The target was a dinitrogenase iron-molybdenum cofactor biosynthesis domain-containing protein from Actinomycetes.

Target sequence: MIAGDTPVLVHNCGEEEVRDAIQSAYPERNVRTGGDVRRPDGTQWTDHDVYDDDFVCEVACGGGKGKVAQMEERILPSAGGRRVAIYGPNLKGSVVKGIENLGVPVFRDMDDLITWVGPKP

Starting nanobody, numbered sequentially along the chain: QVQLQESGGGLVQAGGSLRLSCAASGTISDIAMAGWYRQAPGKERELVAGIFSSGKTNYADSVKSRFTISRDNAKNTVYLQMNSLKPEDTAVYYCAALGYSSGGSFYWGQGTQVTVSS

Structure prediction before any mutation:
């Protein structure tokens, strides 16, 4: 769901909305969505939700089923050593703990995520 | 904070073995994930092997069964045992670690060159 669908929602949770918010806060960055990542043999490995050359941020709109495994097995290995976070306003507490146990910060608030991203290094 | 120092790189013939070491200053128990990345000239840096504090490991498909990552908490050291080396394993190998309090940012070593001649 792209941002702005209904004025009464607290937040629209989507890759485009997150990307747009970060890009608006830091015009000097080149924030992208839907980044296809391939293994050296050319097969698809994973997608990155919101990213640039400094960070990768996964976006989770639900309770986070499967996100701990996704982070551990695909996102962290494919991030190329960039800073990694997950934004998920509705993540279940058990998922938050699982992600934090991987060394990855969890953000439920867009302003906190934007602060974490920061200006281009 | 954590500082990482790699050692064990060098020149080896194809089919040979090397063992890379990564010594961490600070406590290894603050590290959620440690791993080895490599970068060949003109190529992007890629994960070779990772090890989480749980002991779970992850390997690039190209090195599975040939490379083994391990950690020794008493020595604050992470190892990469590289067997059956091939010329395509030639790269600068970097130790990297992700800490519980690093806010999602990796600590990096300076890299060690591994060259595999045919």
């Amino acid at each position: 769901m792209i941002a702005g669908d209904t004025p009464v929602l607290v937040h629209n949770c989507g890759e485009e909305e997150v990307r747009d918010a970060i890009q608006s806060a830091y015009p000097e960055r080149n924030v992208r969505t839907g980044g296809d990542v391939r293994r050296p043999d050319g097969t698809q490995w994973t997608d990155h939700d919101v990213y640039d050359d400094d960070f990768v941020c996964e976006v989770a709109c639900g309770g986070g089923k499967g996100k701990v495994a996704q982070m551990e097995e695909r996102i962290l290995p494919s991030a190329g050593g960039r800073r990694v976070a997950i934004y998920g306003p509705n993540l279940k507490g058990s998922v938050v703990k699982g992600i934090e146990n991987l060394g990855v910060p969890v953000f439920r608030d867009m302003d906190d995520l934007i602060t974490w991203v920061g200006p281009k290094p | 904070q954590v500082q990482l120092q790699e050692s064990g790189g060098g020149l080896v013939q194809a089919g040979g073995s090397l063992r890379l070491s990564c010594a961490a200053s600070g406590t290894i128990s603050d590290i959620a994930m440690a791993g080895w990345y490599r970068q060949a000239p003109g190529k992007e840096r890629e994960l070779v092997a990772g090890i989480f504090s749980s002991g779970k490991t992850n390997y690039a498909d190209s090195v599975k069964s040939r490379f083994t990552i391990s950690r020794d908490n008493a020595k604050n050291t992470v190892y990469l045992q590289m067997n059956s080396l091939k010329p395509e394993d030639t790269a600068v190998y970097y130790c990297a670690a992700l800490g519980y309090s690093s806010g999602g940012s990796f600590y990096w070593g300076q890299g060690t060159q591994v060259t595999v001649s045919s």

All structures and binding outcomes here were computational predictions, and none was measured.

## Design 1

The change p.Tyr100Asp caused a large predicted loss. In the binder's CDR3, Tyr100 had packed against target Asn101, and with aspartate no reliable complex emerged. A short, acidic side chain may be unwelcome near target Glu100.

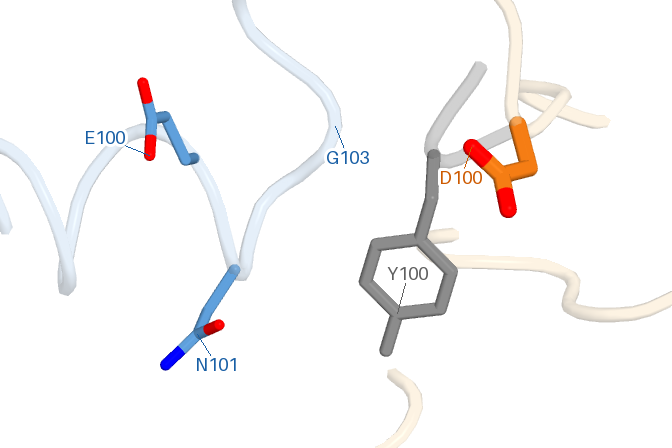
Binder p.Tyr100Asp is overlaid on the earlier pose near target Glu100, Asn101 and Gly103, with the old side chain gray, the new one orange and target residues blue. In every panel, a dashed line is a polar contact in that particular model; the text follows the consensus of the predictions, so the two can differ.

## Design 2

With p.Gly103Arg, predicted affinity fell sharply. The backbone of binder Gly103, in CDR3, had hydrogen-bonded to target Trp116. The variant could not be placed with confidence, perhaps because arginine crowded this close approach.

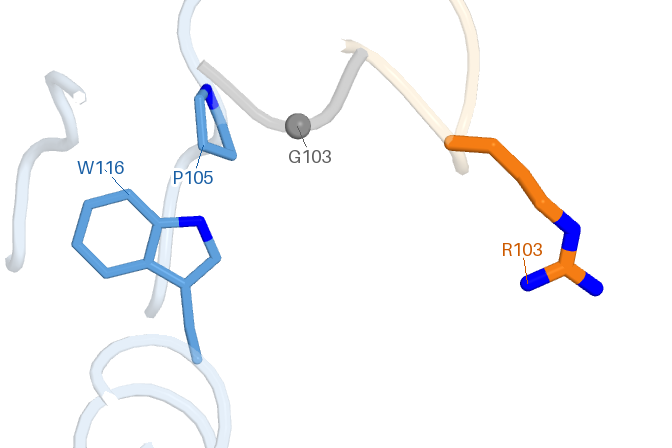
Binder p.Gly103Arg is overlaid on the earlier pose beside target Pro105 and Trp116.

## Design 3

The change p.Lys56Ser came out far behind in the prediction. Binder Lys56, in CDR2, had packed on target Glu72 and formed salt bridges with Glu72 and Glu73. Short, neutral serine cannot pair with those charges, which probably explained the uncertain pose.

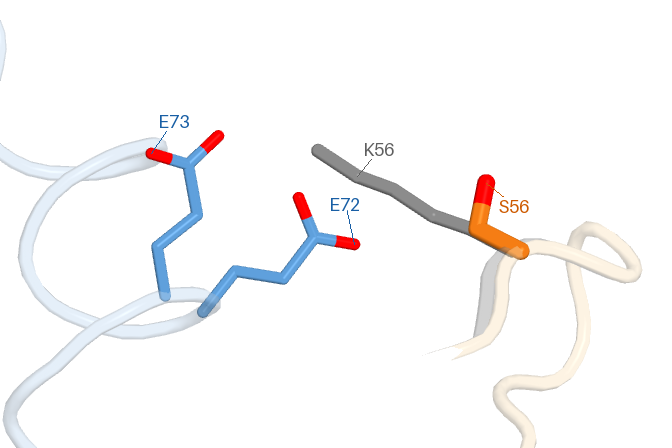
Binder p.Lys56Ser is superposed on the earlier pose by target Glu72 and Glu73.

## Design 4

The pair p.Leu98Tyr + p.Phe106Tyr was computed to be strongly unfavorable. In CDR3, Leu98 had rested on target Leu76 and Gly103, and Phe106 on target Gly81. No dependable pose remained. Added bulk or hydroxyl groups may have disturbed this packing, but neither change was isolated.

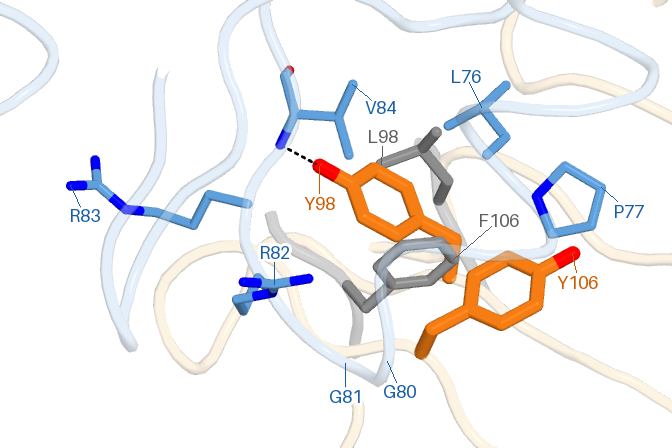
Binder p.Leu98Tyr + p.Phe106Tyr is shown with target Leu76, Pro77 and Gly80 through Val84.

## Design 5

With p.Asn58Arg + p.Gly99Ser, the binder was much less likely to bind, by the model. Asn58 in CDR2 had packed on target Pro77, while Gly99 in CDR3 only grazed target Gly103. The pose became uncertain, possibly because long arginine fitted poorly against the proline.

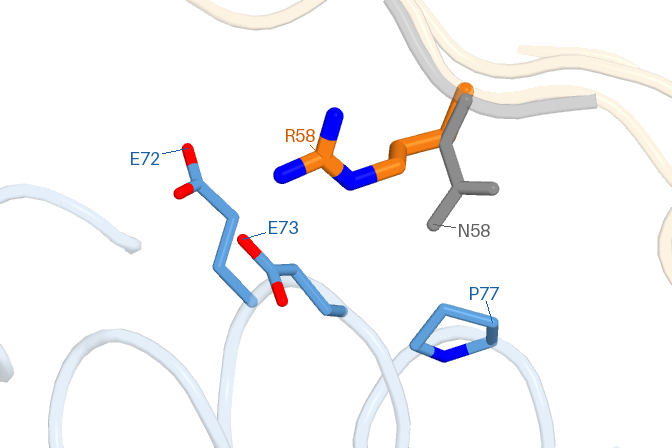
Binder p.Asn58Arg is overlaid on the earlier pose near target Glu72, Glu73 and Pro77.

## Design 6

The pair p.Gly99Leu + p.Phe106His left predicted affinity about level. Binder Leu99 only brushed target Gly103, as glycine had. His106 kept a ring against target Gly81 and hydrogen-bonded to its backbone, while framework Arg45 gained a bond to the backbone of target Gly80. These bonds brought no evident benefit, and the starting sequence remained the working design.

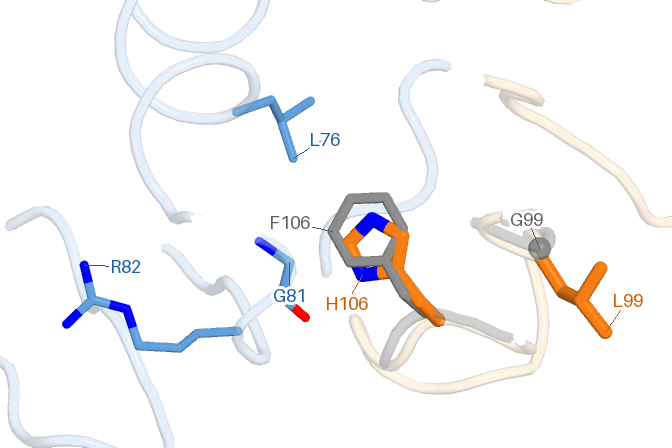
Binder p.Gly99Leu + p.Phe106His is shown with target Leu76, Gly81 and Arg82.

## Design 7

Predicted affinity dropped steeply with p.Phe52Ile + p.Gly104Arg. Phe52 in CDR2 had covered target Glu72, Leu76 and Leu102, and Gly104 in CDR3 had bonded backbone to backbone with target Val84. Either losing the ring or crowding that pairing could have accounted for the unreliable pose.

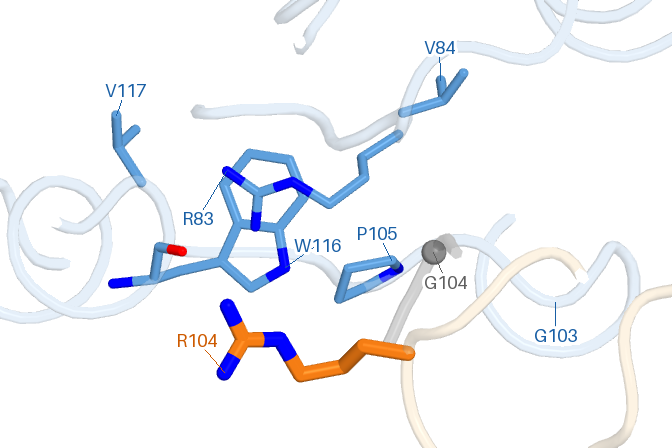
Binder p.Gly104Arg is laid over the earlier pose among target Arg83, Val84, Gly103, Pro105, Trp116 and Val117.

## Design 8

The change p.Lys56Asp was computed to be highly unfavorable. It put a negative charge where the binder's lysine had paired with target Glu72 and Glu73, and no convincing complex formed. Repulsion was plausible, although serine had suggested that losing the lysine was enough.

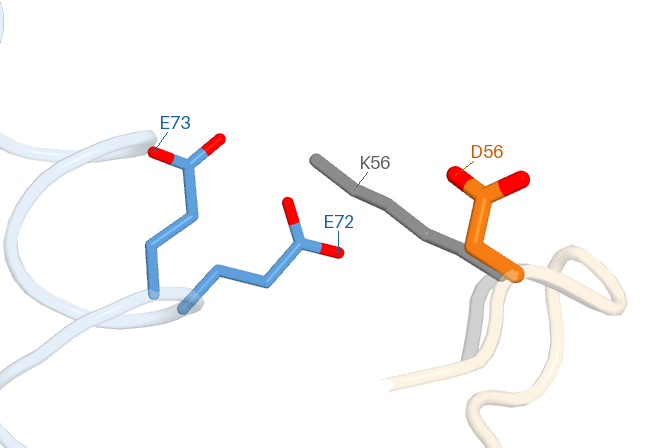
Binder p.Lys56Asp is overlaid on the earlier pose next to target Glu72 and Glu73.

## Design 9

The change p.Gly99Asp brought a large predicted loss. Binder Gly99 had scarcely met target Gly103, so its contacts did not explain why the pose became uncertain. Since leucine had been tolerated in design 6, charge or loop shape seemed a likelier cause than size.

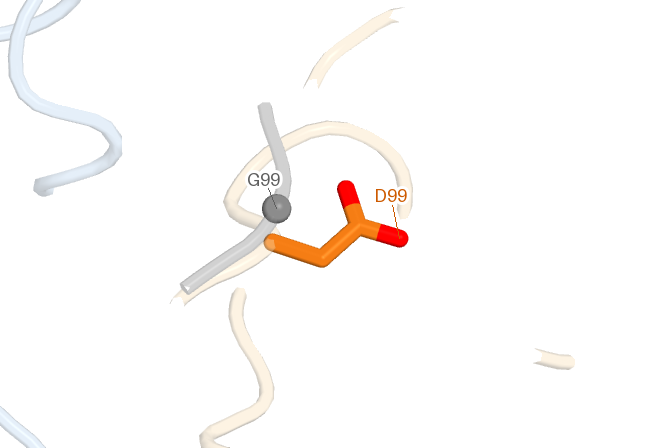
Binder p.Gly99Asp is overlaid on the earlier pose, with no target residue close enough to draw.

## Design 10

With p.Tyr100Leu, predicted affinity rose. Leucine kept the packing on target Asn101, and binder Gly104 gained a backbone-to-backbone hydrogen bond with target Gly103. The aromatic ring was apparently dispensable, and leucine may have let CDR3 settle closer. This became the working design.

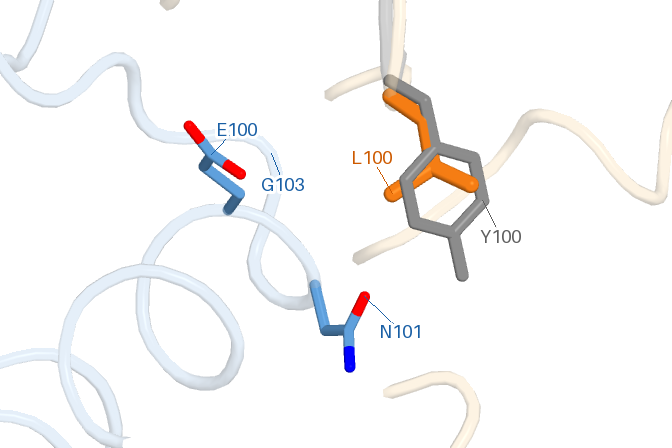
Binder p.Tyr100Leu is shown beside target Glu100, Asn101 and Gly103.

## Design 11

The pair p.Phe52Leu + p.Ser105Tyr came out far behind in the prediction. Binder Leu52 still met target Glu72 but no longer Leu76 or Leu102, and binder Lys56 lost its packing and salt bridge with Glu72. In CDR3, Tyr105 packed on and hydrogen-bonded to target Arg83, which serine had hardly reached. The CDR2 losses seemed to outweigh that addition.

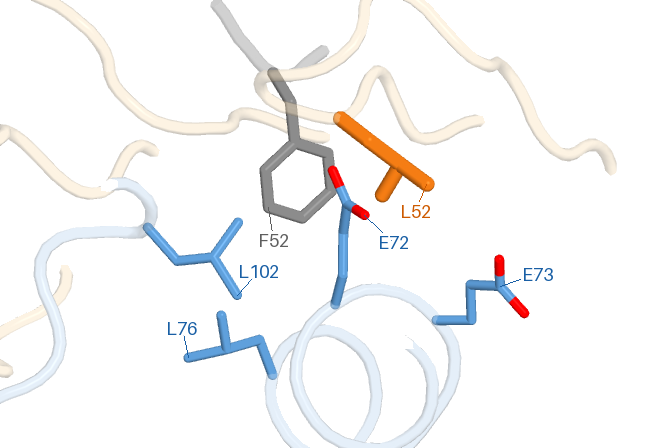
Binder p.Phe52Leu is shown with target Glu72, Glu73, Leu76 and Leu102.

## Design 12

The pair p.Phe52Asp + p.Leu98Pro made the binder far less likely to bind, by the model. Both original side chains had packed on target Leu76, and without them no trustworthy pose was found. Aspartate probably suited neither that hydrophobic patch nor target Glu72, and proline may have distorted CDR3.

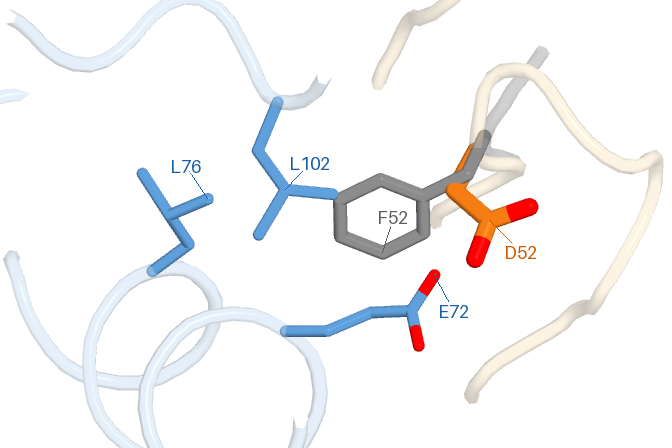
Binder p.Phe52Asp is superposed on the earlier pose near target Glu72, Leu76 and Leu102.

## Design 13

The pair p.Leu100Lys + p.Ser101Asp gave a predicted gain. Binder Lys100 retained the packing on target Asn101 and added a hydrogen bond to it, while framework Tyr37 gained packing on target Gly81. Binder Asp101, like serine, made no lasting contact. Lysine's long chain and charged tip may suit the surface near target Glu100, though its effect was not isolated. Both changes entered the working design.

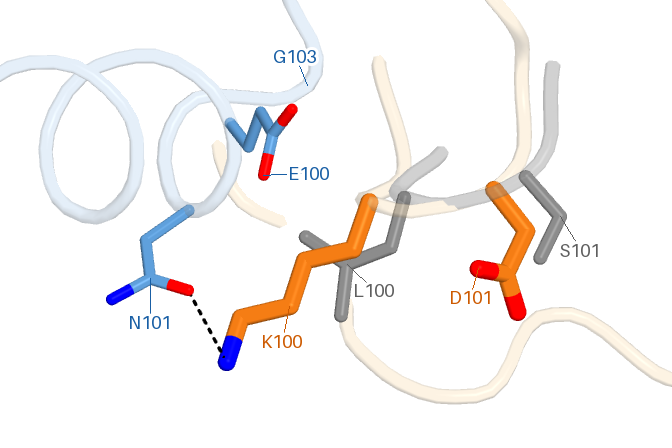
Binder p.Leu100Lys + p.Ser101Asp is shown near target Glu100, Asn101 and Gly103.

## Design 14

With p.Lys56His + p.Lys100Thr, predicted affinity fell heavily. The binder's lysines had engaged target Glu72 and Glu73 from position 56 and target Asn101 from position 100. Both replacements were shorter and largely uncharged, so either might have left the pose unresolved.

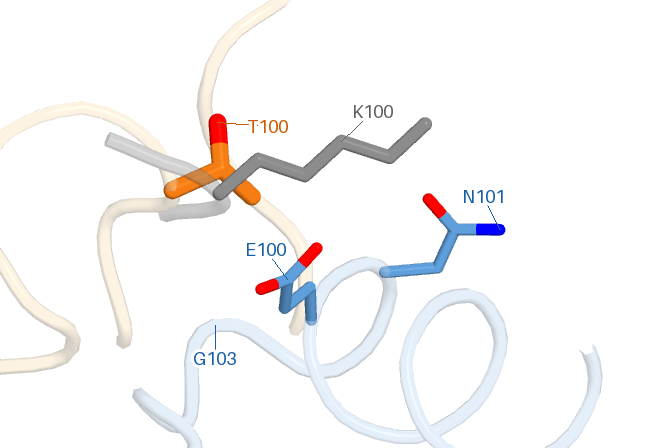
Binder p.Lys100Thr is overlaid on the earlier pose by target Glu100, Asn101 and Gly103.

## Design 15

The pair p.Lys56Phe + p.Phe106Val was computed to be very unfavorable. It removed the charge facing target Glu72 and Glu73 and the ring lying on target Gly81, leaving no credible pose. Earlier results at binder position 56 suggested that losing lysine could suffice, so valine's effect stayed unknown.

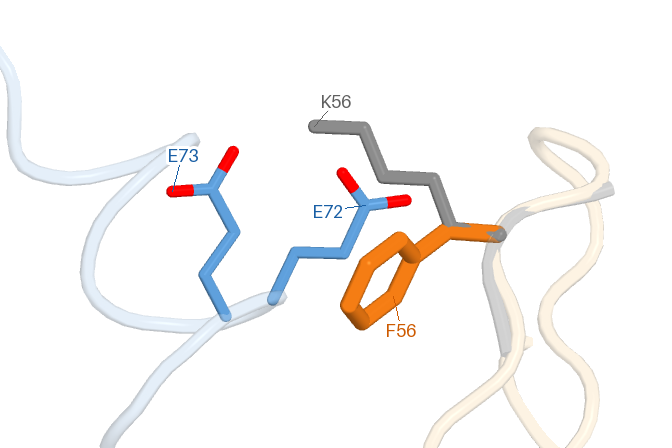
Binder p.Lys56Phe is laid over the earlier pose beside target Glu72 and Glu73.

## Design 16

A large predicted loss followed p.Ser54Gly + p.Leu98Asn. In CDR2, glycine gave up the hydrogen bond that Ser54 had made to target Glu72. Binder Asn98 traded packing on target Leu76 and Gly103 for hydrogen bonds to the backbone of target Leu102 and Gly103. Binder Phe106 reached Leu76, while Tyr37 left target Gly81. The polar bonds may have been a poor substitute for hydrophobic packing.

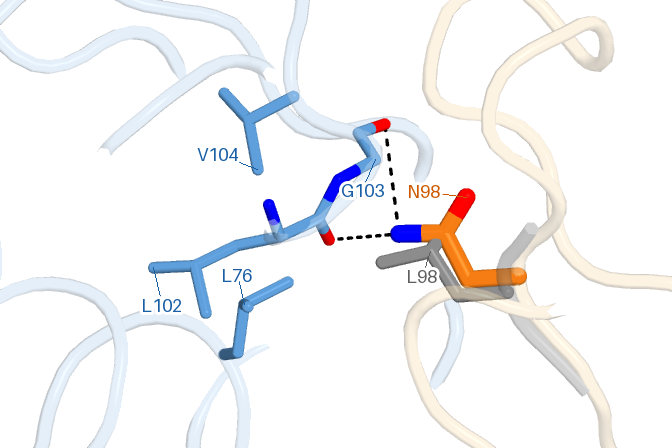
Binder p.Leu98Asn is shown among target Leu76, Leu102, Gly103 and Val104.

## Design 17

The pair p.Met33Tyr + p.Gly99Ser came out ahead in the prediction. In CDR1, Tyr33 lightly touched target Leu76 and Pro77, where methionine had grazed only Leu76. Binder Ser99 still just brushed target Gly103. Such faint contacts did not clearly explain the gain, though serine's presence here pointed to Arg58 as the likelier problem in design 5. Both changes joined the working design.

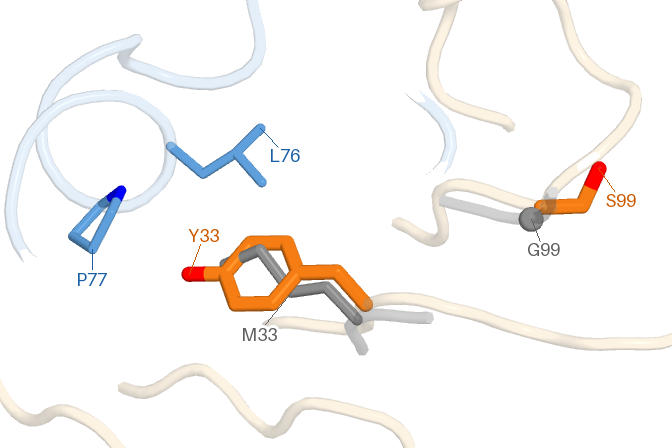
Binder p.Met33Tyr + p.Gly99Ser is shown with target Leu76 and Pro77.

## Design 18

The pair p.Phe52Gln + p.Ser54Thr was computed to be unfavorable. Binder Gln52 kept contact with target Glu72 but lost Leu76 and Leu102, and Thr54 lost serine's by then faint contact with Glu72. Binder Leu98 came off target Gly103. Binder Tyr33 now packed on target Leu76 and Pro77, perhaps partly making up for the missing ring.

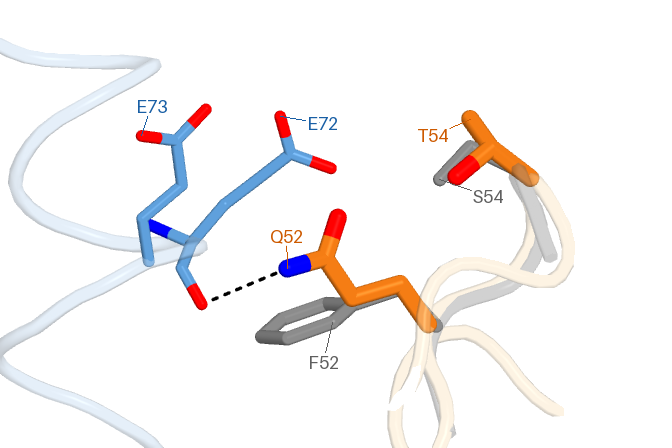
Binder p.Phe52Gln + p.Ser54Thr is shown near target Glu72 and Glu73, with the old binder laid onto the new pose.

## Design 19

With p.Tyr33Ile + p.Gly103Met, predicted affinity fell markedly. Binder Ile33 grazed target Leu76 and Leu102 in place of Leu76 and Pro77. Binder Met103 kept the backbone bond to target Trp116 and added packing on target Pro105. These contacts did not explain the loss, although arginine had also fared badly in place of this glycine.

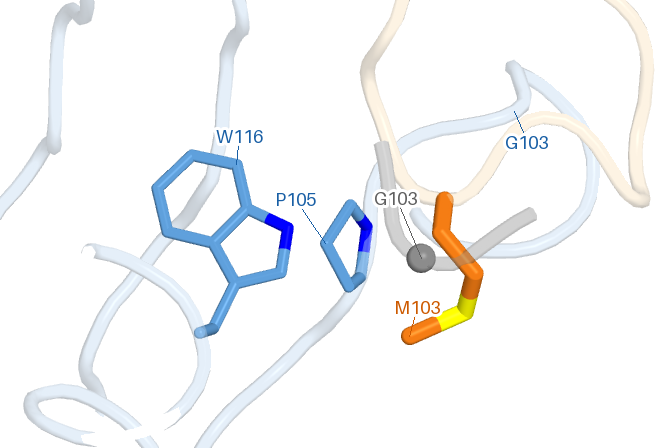
Binder p.Gly103Met is shown beside target Gly103, Pro105 and Trp116.

## The final design and what the predictions favored

Design 17 was the best overall, carrying p.Met33Tyr + p.Gly99Ser + p.Tyr100Lys + p.Ser101Asp. It came out far ahead of the start in the prediction, with a confidently modelled interface.

Final sequence: QVQLQESGGGLVQAGGSLRLSCAASGTISDIAYAGWYRQAPGKERELVAGIFSSGKTNYADSVKSRFTISRDNAKNTVYLQMNSLKPEDTAVYYCAALSKDSGGSFYWGQGTQVTVSS

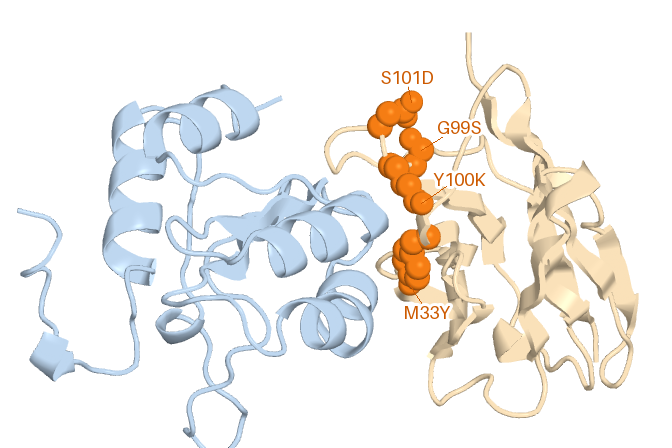
The whole final complex is shown with the target pale blue, the binder pale orange and the side chains that differ from the start as orange spheres.

The predictions favored hydrophobic cover for the target's helical face, with binder Phe52 on Leu76 and Leu102, and binder Leu98 on Leu76 and Gly103. Every design replacing either fell behind, though always with a second change present. Beside them, target Glu72 and Glu73 called for a long, positive side chain, supplied by binder Lys56.

In CDR3, the model favored glycines at 103 and 104, whose backbones bonded to target Trp116 and to target Val84 and Gly103, respectively. Binder position 100 did best with leucine or lysine against target Asn101. Lysine's packing persisted in the final model, while its hydrogen bond did not.

Binder Tyr37, Phe106 and Trp108 laid rings against the target's Gly80–Gly81 loop, and histidine appeared tolerable at 106. Binder Leu47 and Asn58 packed on target Pro77, and binder Ala32 on target Leu102.

The predictions argued against aspartate at binder positions 56, 99 and 100, against large side chains on the CDR3 glycines at 103 and 104, and against giving up central hydrophobic packing for extra hydrogen bonds.